A phenylalanine at the end of a helix, followed by a loop of tyrosine, serine and methionine, marks this site on bacterial NADH-quinone oxidoreductase subunit NuoE. The binder is a 68-residue minibinder that faces it with two helices. Every structure and outcome here is computed, and no binding was measured.

Target: MAASVPTSYTDKVIVSDEVAEFSPEIIAEMNAHLEKYPPERKRSALIPLLLLVVQRERGWIDNAGVNFLAKYLDLEVTDVWETATFYSMFNLRPVGRHHIQICKTLSCKIMGEPEITGHICGKLGIHPGETTEDGKFTVSMVECLGSCGTAPMMQIGFDYHEDLTTEKLDKILESLK

Starting binder: GREELYRFTDLMLDFQRFSRRLKRILIKSIKYQKKKGNKKLTFILIFILEMMFSIKKKMERELIKLIQ

Swaps are always in the binder, and each candidate is built from and compared with the current lead, initially the starting binder.

## Candidate 1

What do Q16E, F43I and F53Y do together? The rank is about the same, so the lead stays. On the binder's first helix, Glu16 keeps glutamine's hydrogen bond to target Thr83 but brings negative charge near Glu82. On the second, Tyr53 rests on target Glu143 as phenylalanine did, while position 43 has no steady contact either way.

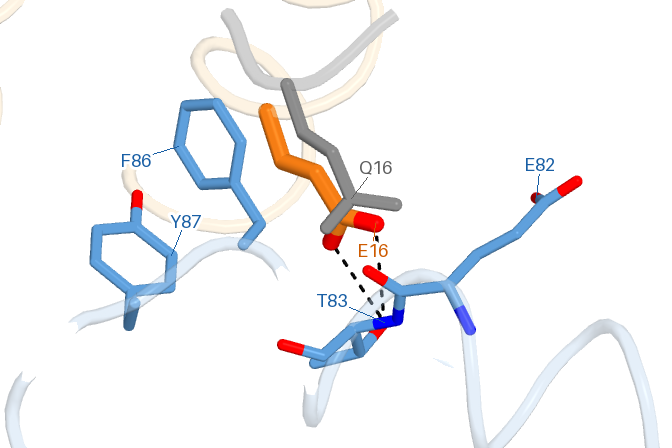
Q16E beside target Glu82, Thr83, Phe86 and Tyr87, with the old side chain gray, the new one orange and the target's residues blue. Only one of the repeated predictions is pictured each time, with dashes for its possible hydrogen bonds; the text goes by what most predictions agree on, which may be fewer bonds.

## Candidate 2

How does F53Y fare with K58M and I67L? Predicted binding is essentially unchanged, and none is kept. Binder Leu67 meets target Leu52 as isoleucine did, a like-for-like hydrophobic exchange. Met58 gives up lysine's contact with target Gly146, and Tyr53 only grazes Glu143.

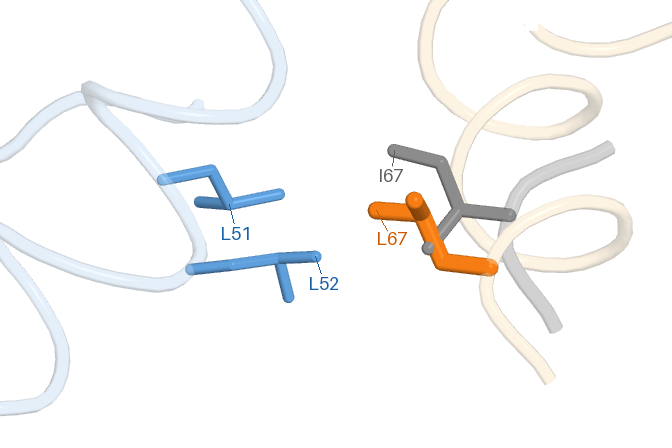
I67L near target Leu51 and Leu52.

## Candidate 3

What follows from Y6Q, D10E and E60I? The candidate ranks about level, leaving the lead in place. Binder Gln6 still lies against target Lys36 and Tyr37, and Glu10 preserves the salt bridge to Arg41. Ile60 retains packing on target Tyr87 and Met89 but cannot supply glutamate's hydrogen bonds to Ser88 and Met89. New contacts elsewhere, including binder Lys57 with target Ser147, may compensate.

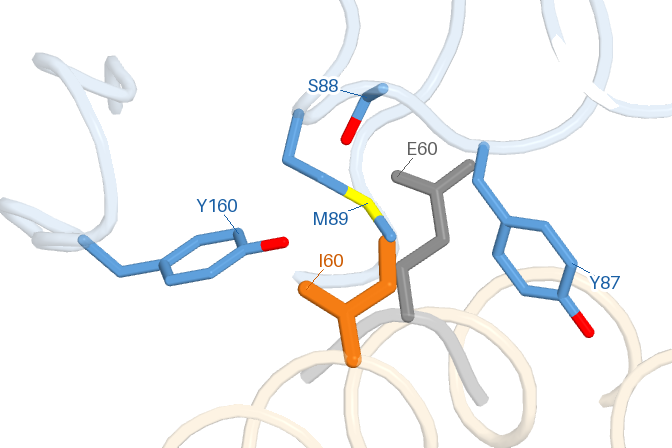
E60I with target Tyr87, Ser88, Met89 and Tyr160.

## Candidate 4

Where do F15L, K56Y and R61I leave the design? It ranks worse. Binder Leu15 loses its hold on target Phe86, Tyr56 lacks lysine's hydrogen bond to that residue's backbone, and Ile61 cannot form arginine's salt bridge with Glu162. Any of these could contribute.

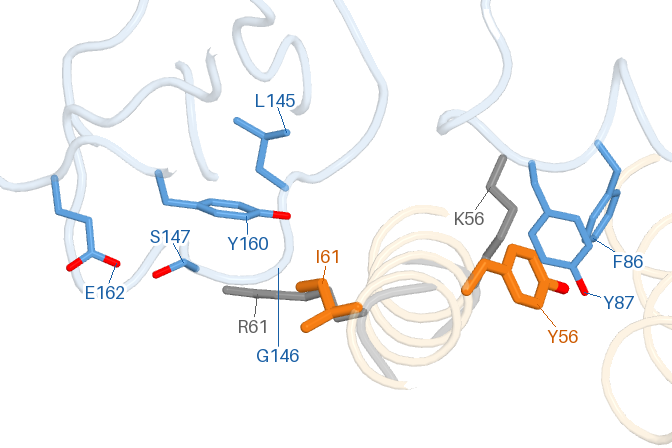
R61I and K56Y among target residues including Phe86, Tyr87, Tyr160 and Glu162.

## Candidate 5

What if E60I comes with F53M and R61F? The result is a predicted loss. Binder Ile60 again forgoes the loop hydrogen bonds, Met53 shifts from target Glu143 to Cys144, and Phe61 leaves both Tyr160 and Glu162. Since E60I was tolerated earlier, its companions or the combination probably matter.

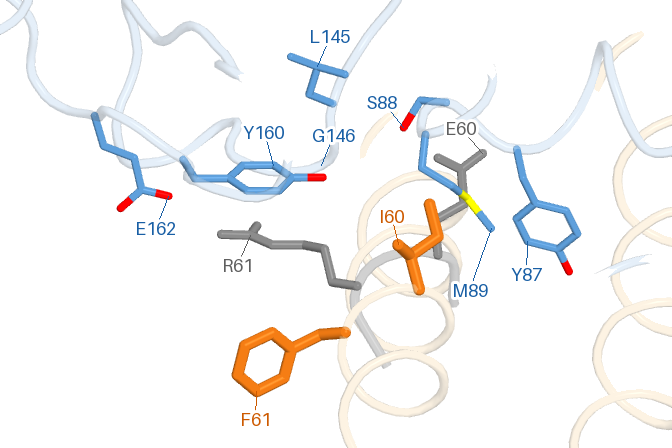
E60I and R61F near target Tyr87, Ser88, Met89, Tyr160 and Glu162.

## Candidate 6

What happens when R2H joins F53Y and I67L? This ranks better and becomes the current lead, carrying all three forward. Binder His2 lies against target Lys36, where arginine placed like charges together. Leu67 now reaches target Pro48 as well as Leu52, and Tyr53 stays on Glu143. Relief of repulsion is a plausible reason, but candidate 2 also differed at position 58, so R2H is not isolated.

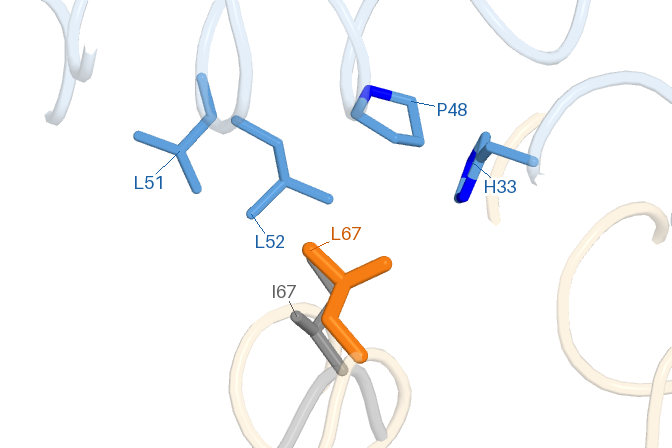
I67L with target His33, Pro48, Leu51 and Leu52.

## Candidate 7

How do L13Q, K56R and E60D compare with the new lead? They rank lower. Binder Gln13 adds hydrogen bonds to target Arg43 and Thr83, and Arg56 adds one to the Cys144 backbone. The shorter Asp60 bonds to target Ser88 and Tyr160 but loses glutamate's packing and backbone bonds along the loop, which may outweigh those additions.

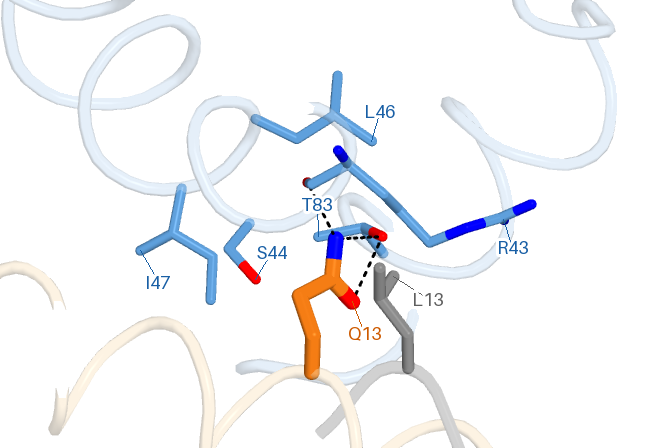
L13Q among target Arg43, Ser44, Leu46, Ile47 and Thr83.

## Candidate 8

What is the effect of E4R, Q16E and I44R? Predicted binding is reduced. Binder positions 4 and 44 have no steady target contact before or after. Glu16 again sits near the like-charged target Glu82, but it did so without apparent cost in candidate 1, so the contacts leave this drop unexplained.

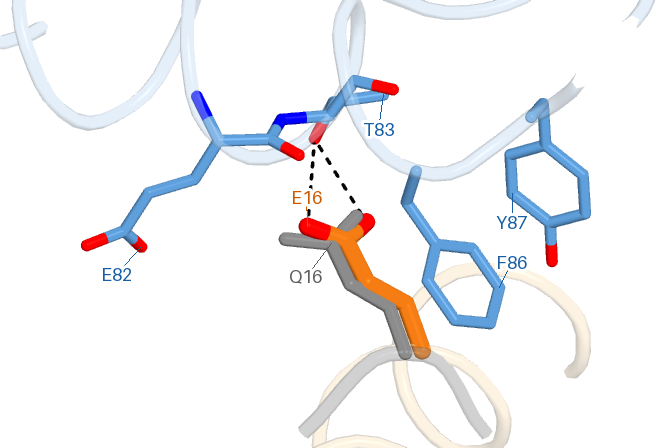
Q16E next to target Glu82, Thr83, Phe86 and Tyr87.

## Candidate 9

What comes of the amides in D10N, E60N and L67Q? The candidate ranks far worse. Binder Asn10 hydrogen-bonds to target Arg41 but has no charge for a salt bridge. Asn60 keeps a bond to target Ser88 while losing the backbone bonds and Met89, and polar Gln67 slips off Pro48. Changes at several separate patches may add up.

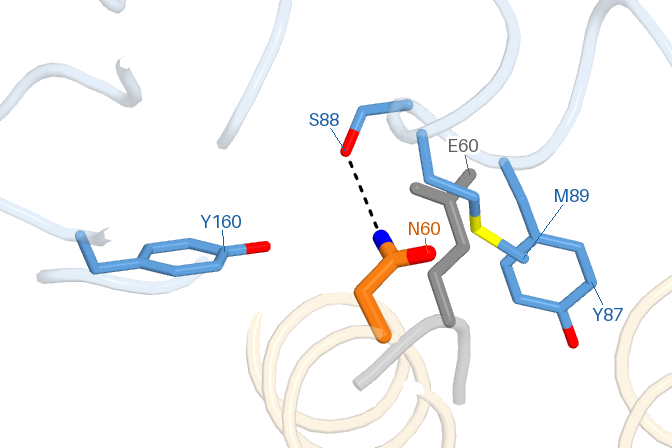
E60N facing target Tyr87, Ser88, Met89 and Tyr160.

## Candidate 10

How does the model judge R20V, S54T and K56L? It finds the binder less likely to bind. Binder Val20 and Leu56 still touch target Phe86, but their hydrocarbon side chains cannot replace the hydrogen bonds from Arg20 to target Glu82 and Thr85, or from Lys56 to the Phe86 backbone. That seems the likeliest cost, since Thr54, like serine, only brushes target Cys144 and Gly146.

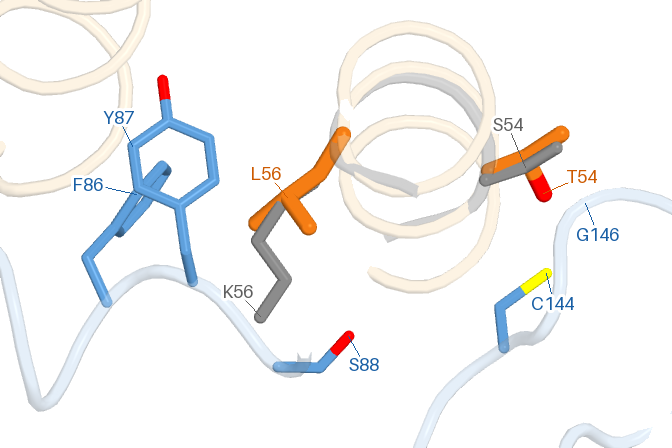
K56L and S54T with target Phe86, Tyr87, Ser88, Cys144 and Gly146.

## Candidate 11

Where does a binder with K57W, K58H and E60V rank? Lower than the lead. Its Trp57 keeps lysine's target partners and adds a bond to the Leu145 backbone, but His58 draws away from Gly146. Val60 packs against target Tyr87 and Met89 without glutamate's hydrogen bonds. No single swap can be blamed.

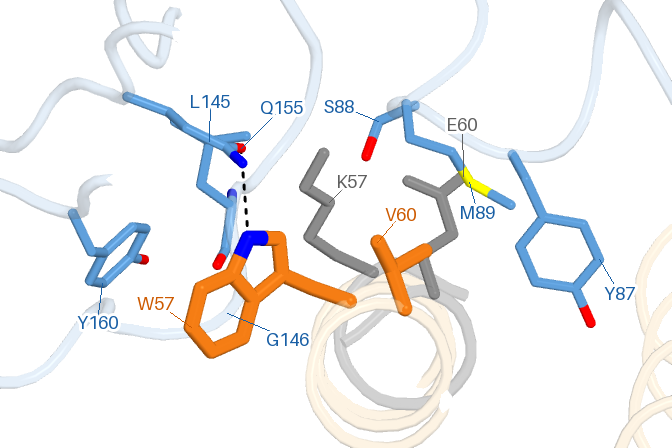
K57W and E60V near target Tyr87, Ser88, Met89, Leu145, Gly146, Gln155 and Tyr160.

## Candidate 12

What do L13F, M52I and S54A bring? A predicted loss. Binder Phe13 extends leucine's contacts with target Arg43 and Ile47 to Ser44, Leu46 and Thr83. Position 52 remains off the interface, and Ala54 is as marginal as serine. The ring might crowd its surroundings, though the contacts show no clear cause.

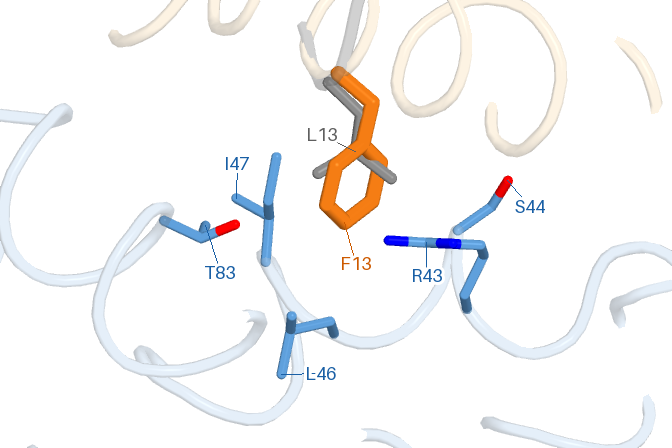
L13F among target Arg43, Ser44, Leu46, Ile47 and Thr83.

## Candidate 13

And Y6D with L13M and R20K? The rank hardly moves, and the lead is retained. Binder Asp6 forms a salt bridge with target Arg41 while Asp10 loses its own, apparently an even trade. Met13 stays on target Ile47, and Lys20 exchanges arginine's hydrogen bonds and Phe86 packing for a salt bridge with Glu82.

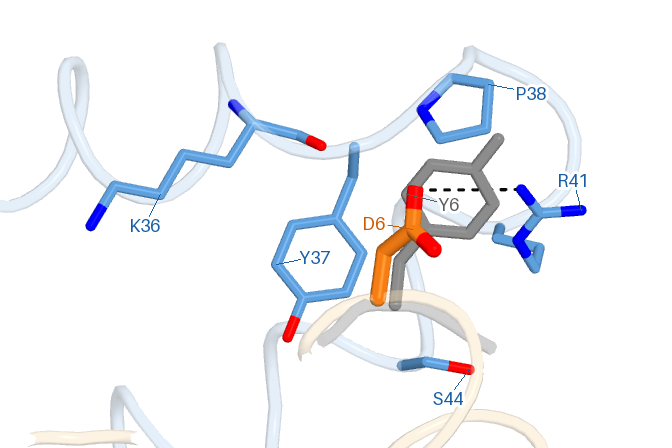
Y6D near target Lys36, Tyr37, Pro38, Arg41 and Ser44.

## Candidate 14

How do R7N, S19G and S54F fare? Predicted binding is improved, and all three pass into the current lead. Binder Phe54 lies against target Cys144 and Gly146, which serine scarcely reached; a flat ring suits the exposed backbone at a glycine. Neutral Asn7 hydrogen-bonds to target Arg41, where arginine had no steady contact, while Gly19 largely lets go of Phe86. The ring and the amide may share the credit.

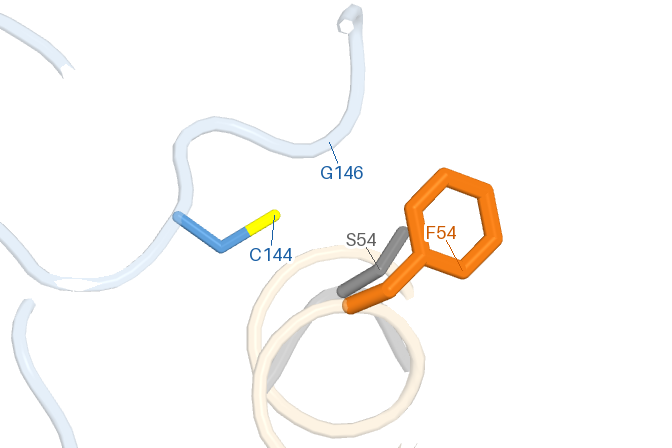
S54F beside target Cys144 and Gly146.

## Candidate 15

What changes with L13I, F54Y and L67A? The design ranks worse. Binder Ile13 keeps target Ile47 and adds Arg43 and Ser44, and Tyr54 sits much as phenylalanine did. Small Ala67 no longer reaches target Pro48, and the bond from binder Asn7 to target Arg41 disappears. Either loss could matter.

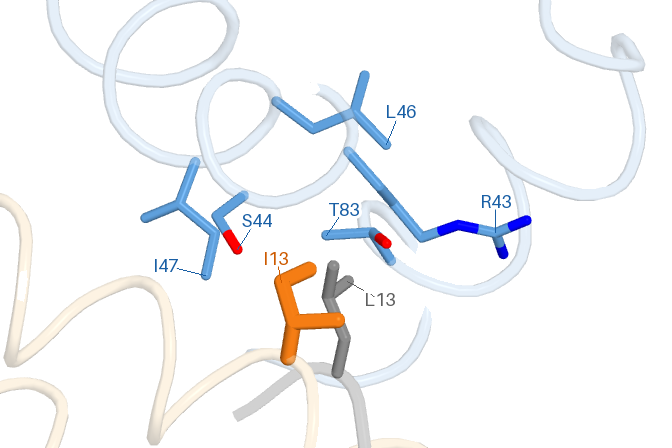
L13I with target Arg43, Ser44, Leu46, Ile47 and Thr83.

## Candidate 16

What do the charge changes Y6R, K56D and E60K produce? A large predicted loss. Binder Arg6 puts positive charge beside target Arg41. Asp56 bonds to target Ser88 instead of the Phe86 backbone, and Lys60 turns from Ser88 toward Gln155. The original charges probably fit this loop better, with lysine donating to a backbone carbonyl and glutamate accepting from backbone amides.

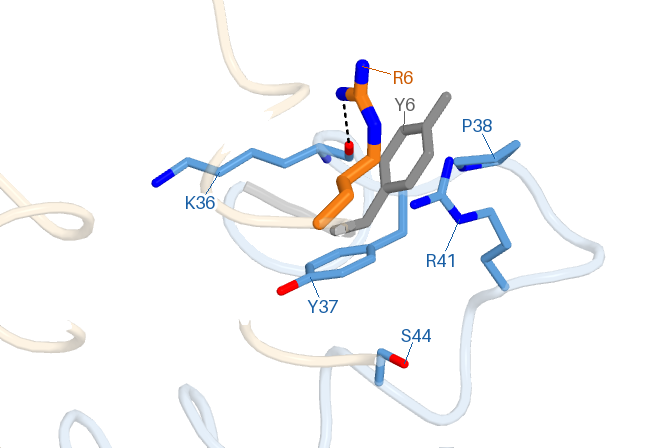
Y6R near target Lys36, Tyr37, Pro38, Arg41 and Ser44.

## Candidate 17

How do Q16H, F54W and K57L rank? Lower, so they are dropped. Binder His16 preserves the bond to target Thr83 and broadens its packing. Trp54, however, has no steady contact, perhaps being too bulky for phenylalanine's place. Leu57 touches target Tyr160 but loses Leu145, Gly146 and the hydrogen bond to Gln155.

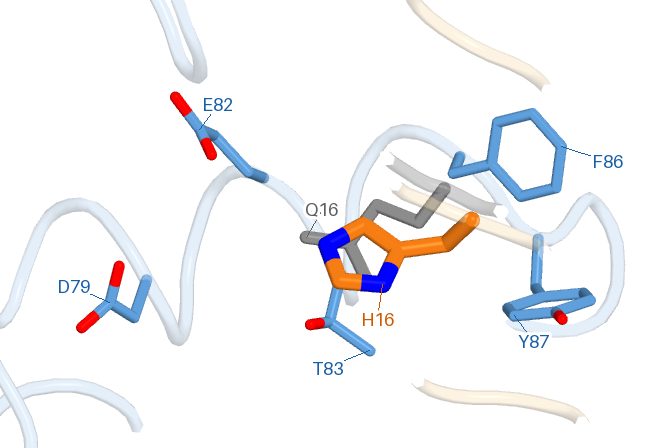
Q16H among target Asp79, Glu82, Thr83, Phe86 and Tyr87.

## What the target wants

Candidate 14 is the best overall. It carries R2H, R7N, S19G, F53Y, S54F and I67L, ranks higher than the start and has a confidently predicted interface.

Final binder: GHEELYNFTDLMLDFQRFGRRLKRILIKSIKYQKKKGNKKLTFILIFILEMMYFIKKKMERELIKLLQ

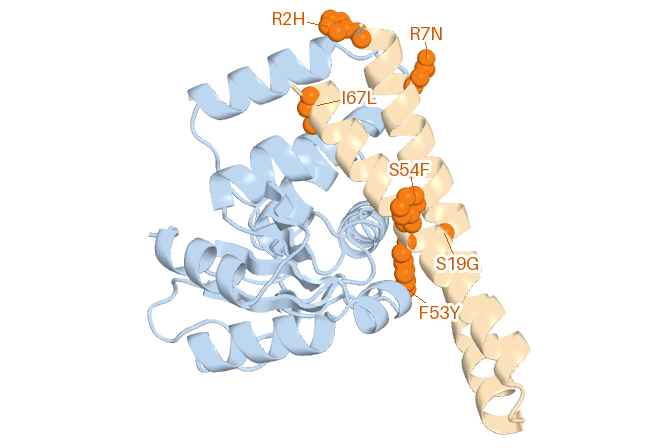
The final complex, with the target pale blue, the binder pale orange and side chains that differ from the start as orange spheres.

Because swaps came in groups, the preferences at single positions are inferences. Around target Phe86 to Met89, the predictions favor binder side chains that both pack and hydrogen-bond: Gln16, Arg20, Lys56 and Glu60, supported by hydrophobic Met12 and Phe15. Every candidate replacing Lys56 ranks lower, as do all but one replacing Glu60.

Near target Lys36 and Arg41, they favor an acid such as binder Asp10 and neutral polar residues at 2 and 7. The target's Ile47, Pro48 and Leu52 suit medium hydrophobic side chains such as binder Leu13 and Leu67. Along target Glu143 to Gly146, the preferred binder has Tyr53 and Phe54, with Lys57 reaching Gln155 and Arg61 lying on Tyr160.

The predictions argue against positive charge at binder position 6, reversed charges at 56 and 60, a shortened side chain at 60, a small or polar one at 67, and extra bulk at 13 or tryptophan at 54.